# A minibinder against an actinomycete sigma-70 region 2 protein

The target was an RNA polymerase sigma-70 region 2 domain-containing protein from Actinomycetes.

Target sequence: MQDQPNAELLALAHAGDQHAWQEIIDRHIRLVWAVARSHRLSPEDAADVNQAVWLILAENLTTIRNPERLSAWLATTARRESLAVLRLRGREQPVDLWDSVDEDPTPEDLVVDLDTDSHLWRAYTGLTDRCRQILHLFAFAPEMPFQQVAAAVGIPSNSLGPTRGRCLDVLRRRLARMEVVR

Starting binder: SFKELIRRILKELGLDPEEIEKIARAIFDAPKGIDIREFADIISSIFPEISDEQYFEYYLLYLIIYYR

Every structure and binding outcome here was computed, and nothing was measured.

## The approach to helix 4

Per the model, R37Q/S51T/E53R probably boosted affinity over the starting binder. The binder's Glu53 had paired with target Arg37; in a shifted pose, Arg53 paired with target Asp117 and lay against Trp121. Binder position 37 gave up its salt bridge to target Asp3, and position 51 had no stable contact either way. The charge reversal plausibly suited this acidic stretch of target, though it was not tested alone. This candidate became the reference.

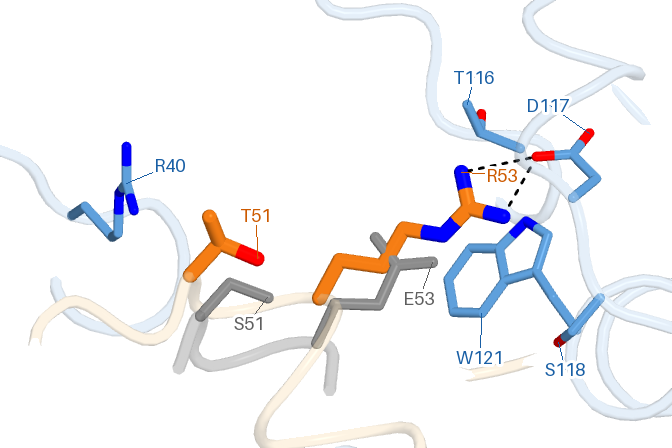
E53R and S51T with target Arg40, Asp117 and Trp121, the old binder laid onto the new pose; old side chains are gray, new ones orange and target residues blue. In every panel, a dashed line is a polar contact in that particular model; the text goes by what most predictions agree on, which may be fewer bonds.

I50R/R53N/Y59M weakened predicted affinity and was set aside. The binder's Asn53 reached neither target Asp117 nor Trp121, Met59 kept target Ala139 but lost Phe138, and position 50 stayed off the interface. Losing the arginine's contacts was a likely cost.

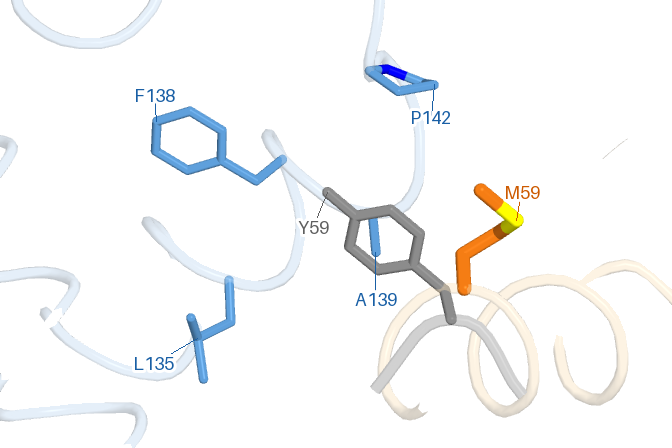
Y59M beside target Leu135, Phe138 and Ala139.

## The nonpolar face of helix 4

What I9T/I64M did to modelled binding was leave it about as it was, so the reference stood. In the binder's helix 1, Thr9 retained target Leu120 but let go of Leu175. On helix 4, Met64 added both leucines to isoleucine's contacts with target Leu171 and Arg172. The longer side chain may have compensated for the smaller one.

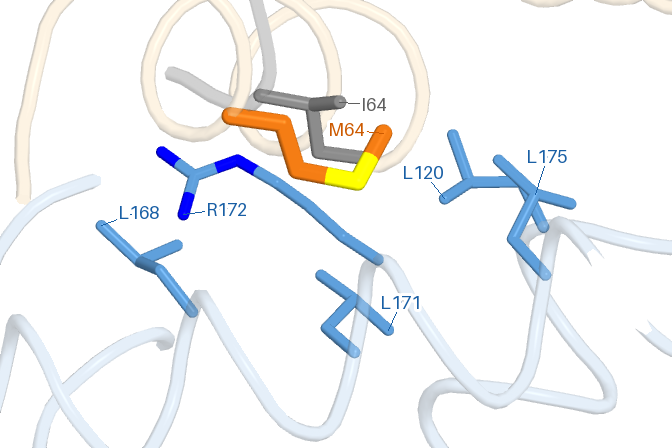
I64M among target Leu120, Leu171, Arg172 and Leu175.

According to the model, F56Y/E57R/L60R sharply lowered affinity, leaving no reliable pose, and was dropped. The binder's Phe56 and Leu60 had shared target Tyr124 and Leu135, while Glu57 had hydrogen-bonded to target Ser118. Adding a hydroxyl and a positive charge to that largely nonpolar surface probably carried a desolvation cost.

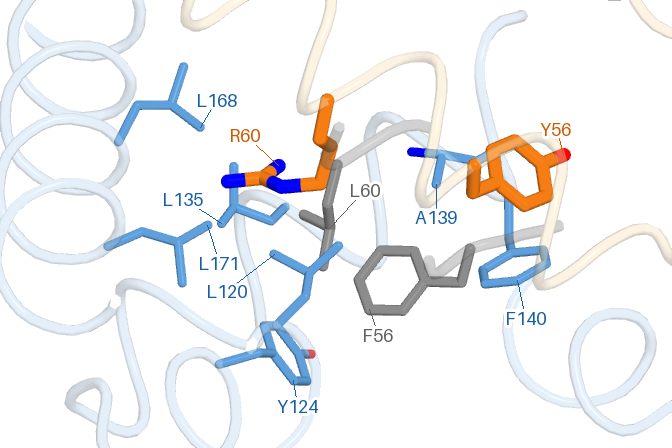
F56Y and L60R near target Leu120, Tyr124, Leu135 and Phe140, the variant laid onto the earlier design's pose.

E57L/Y59A improved predicted affinity and became the reference. The binder's Leu57 traded the hydrogen bond to target Ser118 for packing against Asp115 and Leu120, while keeping Trp121. Ala59 touched only target Ala139, and binder Leu63 took over Phe138. A broader hydrophobic face apparently outweighed the lost polar contacts, which included binder Arg53's bridge to target Asp117.

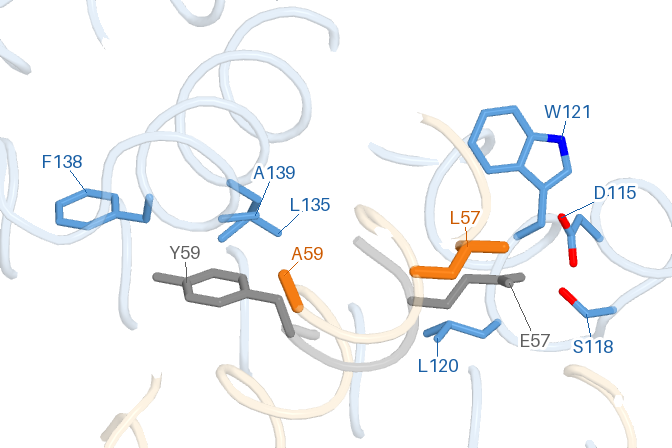
E57L and Y59A with target Asp115, Leu120, Trp121 and Ala139.

The computed effect of R53Y/L60F was to weaken binding greatly, and it was not kept. The binder's Arg53 had rested on target Trp121, and Leu60 had sat among target Leu120, Tyr124, Leu135 and Leu171. No dependable pose emerged, but a rigid ring may have been too bulky for leucine's place.

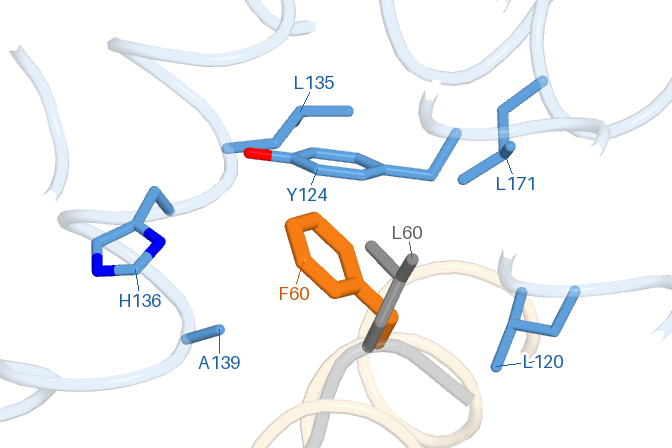
L60F with target Leu120, Tyr124, Leu135 and Leu171.

In the model, Y55L/L57M/L60F also cut affinity steeply and was discarded. It altered the binder's contacts with target Phe140 at position 55 and Leu120 and Trp121 at 57, and could not be placed with confidence. Phe60 was common to this candidate and the previous one, suggesting that position 60 needed the right shape as well as hydrophobicity.

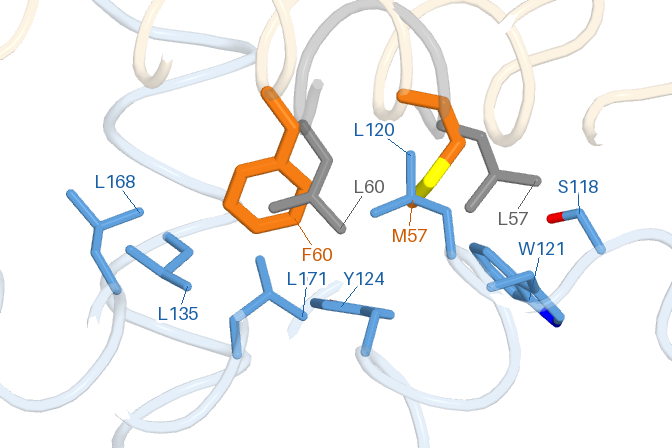
L60F and L57M near target Leu120, Trp121, Tyr124 and Leu135.

## The rim of the interface

E12L/R68S weakened predicted affinity substantially, and the reference remained. Glu12, in the binder's helix 1, had hydrogen-bonded to both the backbone and side chain of target His119; Leu12 could not, and met Thr116 instead. Terminal Ser68 only grazed target Arg172. Any relief from separating two arginines seemed too small to repay the lost hydrogen bonds.

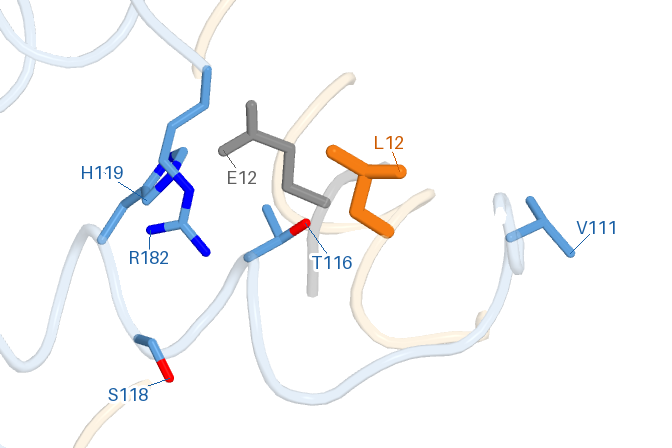
E12L near target Thr116, Ser118 and His119.

What D52F/Q54A did to predicted binding was weaken it markedly, so it too was dropped. The binder's Asp52 had merely brushed target Phe140, whereas Phe52 packed against Trp33, Arg37 and Phe140. Binder positions 54 and 57 both lost touch with target Asp115. These modest changes did not explain so large a decline.

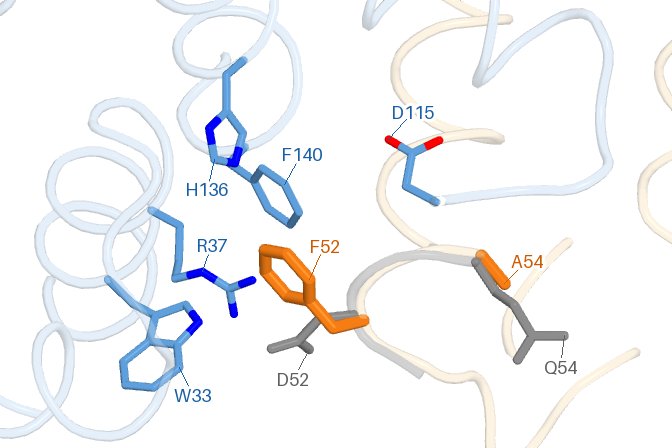
D52F and Q54A with target Trp33, Arg37, Asp115 and Phe140.

Per the model, E12A/I36L/R68L lowered affinity considerably and was not retained. The binder's Ala12 abandoned target His119, Leu36 kept target Pro142, and Leu68 gained packing on target Leu168, Asp169 and Arg172. The pose shifted, and binder Ile64 lost its backbone hydrogen bond to Arg172. Glu12 again looked important, although both candidates lacking it also lacked Arg68.

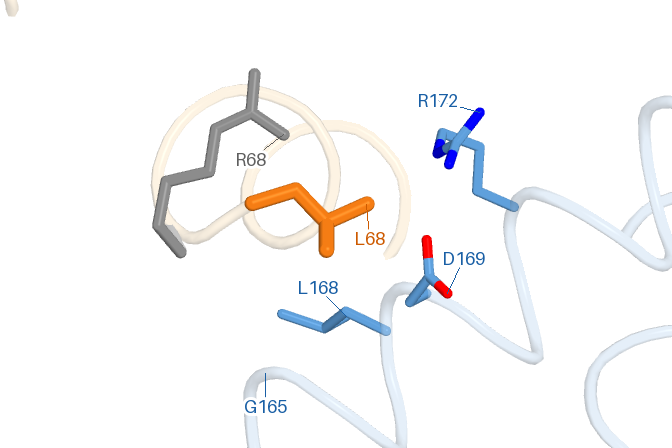
R68L beside target Leu168, Asp169 and Arg172.

## The supporting helices and their neighbours

F2M/I27L improved computed affinity and became the reference. Neither position, in binder helices 1 and 2, contacted the target consistently before or after. Elsewhere, binder Asp52, Phe56 and Leu61 picked up target Phe140, Leu135 and Leu120, respectively, while Leu60 lost target Leu171 and Leu63 lost Ala139. The benefit was presumably indirect, perhaps through packing within the binder.

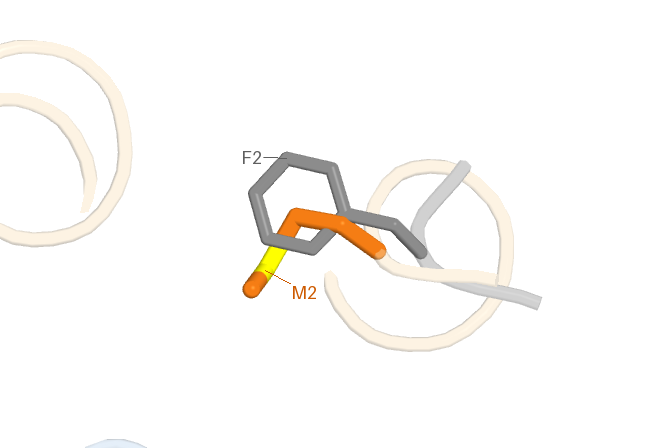
F2M, with no target residue close enough to be drawn.

The modelled effect of S1N/I9D/R53V was much weaker binding, and the reference held. The binder's Asn1 gained a backbone hydrogen bond with target Glu179. Asp9 exchanged isoleucine's packing on target Leu120, Leu175 and Met178 for hydrogen bonds around His119, which binder Glu12 ceased to make with that residue's backbone. Val53 forfeited Trp121 and the salt bridges that Arg53 by then formed with target Asp113 and Asp115. The new hydrogen bonds apparently could not cover these losses.

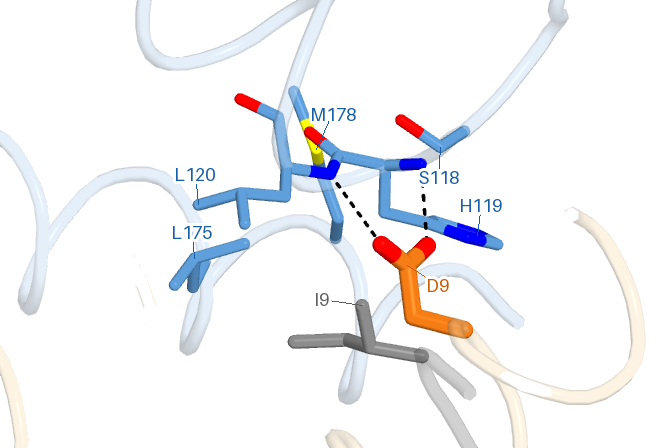
I9D among target His119, Leu120, Leu175 and Met178.

According to the model, R53M/A59T/L60D greatly reduced affinity, gave no trustworthy pose and was set aside. It removed the binder's charge at 53, enlarged the residue facing target Ala139, and put a carboxylate where Leu60 had met target Leu120, Tyr124 and Leu135. Burying that charge was probably costly.

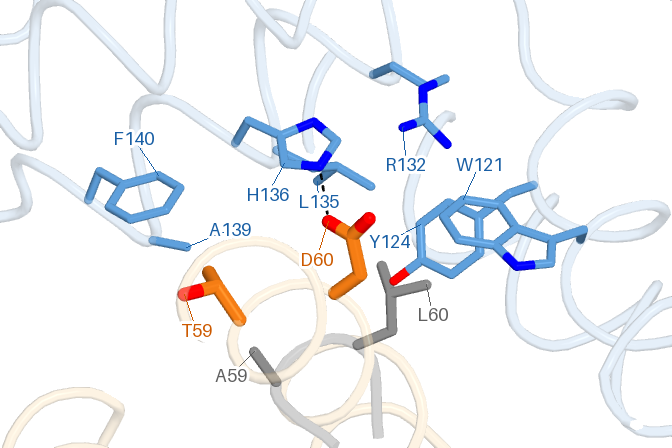
L60D and A59T near target Tyr124, Leu135 and Ala139.

R8Q/Y55Q weakened predicted affinity and was not carried forward. The binder's Arg8 had lain along target Met178, which Gln8 hardly reached. Gln55 lost tyrosine's contact with target Phe140, and binder Asp52 also left that ring. Reduced packing at both edges may have accounted for the decline.

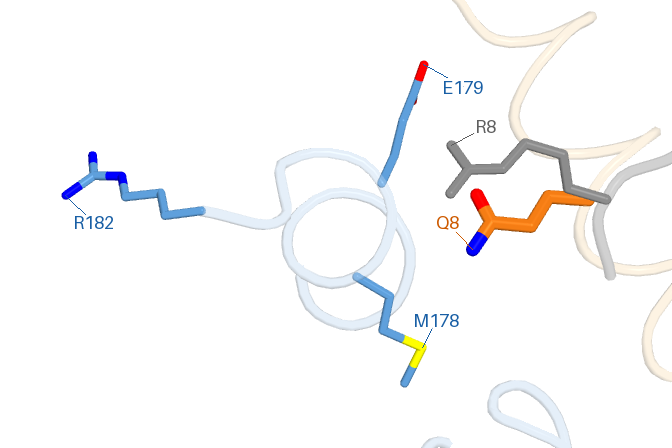
R8Q near target Met178, Glu179 and Arg182.

## The chain termini

What S1A/E4R did to computed binding was leave it essentially unchanged, and the reference stayed. Binder position 1 only skimmed target Glu179 with either side chain, and position 4 made no lasting contact, consistent with a tolerant end of helix 1.

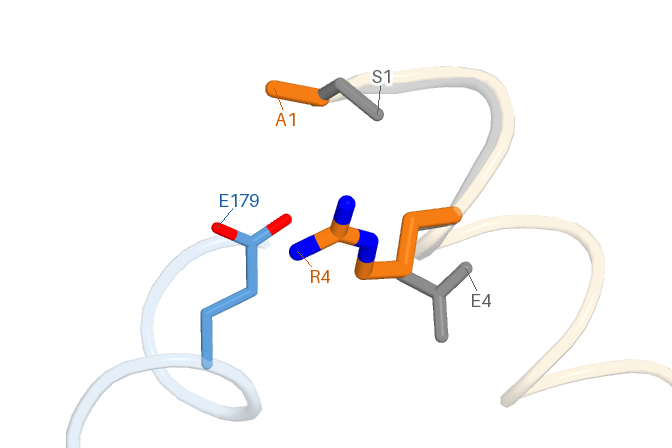
S1A and E4R with target Glu179.

Per the model, I64D/R68E lowered affinity sharply and was dropped. The binder's Asp64 formed a salt bridge with target Arg172 but lost isoleucine's packing on Leu171. Glu68 gave up a backbone hydrogen bond with target Arg164, and binder Tyr67 lost its contacts with target Phe138 and Arg172. Charge complementarity seemed a poor substitute for the original fit.

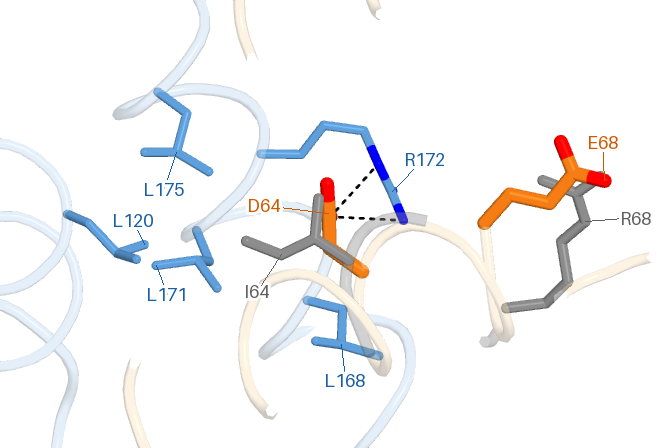
I64D and R68E near target Leu168, Leu171 and Arg172.

## What the target favored

The best design carried R37Q/S51T/E53R, E57L/Y59A and F2M/I27L. It had a confidently modelled interface and was predicted to bind far better than the starting binder.

Final binder: SMKELIRRILKELGLDPEEIEKIARALFDAPKGIDIQEFADIISSIFPEITDRQYFLYALLYLIIYYR

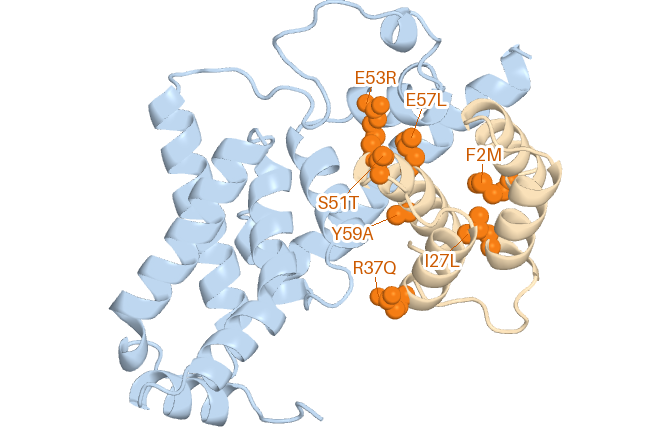
The final complex, with the target pale blue, the binder pale orange and side chains that differ from the start as orange spheres.

The predictions favored a hydrophobic face on binder helix 4: Phe56 against target Tyr124, Leu135 and Phe140, Leu57 against Leu120 and Trp121, and Leu60 among Leu120, Tyr124 and Leu135. Binder position 64 suited a nonpolar side chain near target Leu171, while small Ala59 sufficed opposite target Ala139. In helix 1, binder Ile9 covered target Leu120, Leu175 and Met178; threonine there was tolerated alongside Met64.

Around this core, the predictions favored binder Arg53 by target Asp113, Asp115 and Trp121, Glu12 hydrogen-bonded to target His119, Tyr55 on target Phe140, and a retained Arg68. They disfavored charges at binder positions 9, 60 and 64, phenylalanine at 60, and extra packing at 52 or 68 as a goal in itself. Because the replacements always came in groups, each of these preferences remained an inference.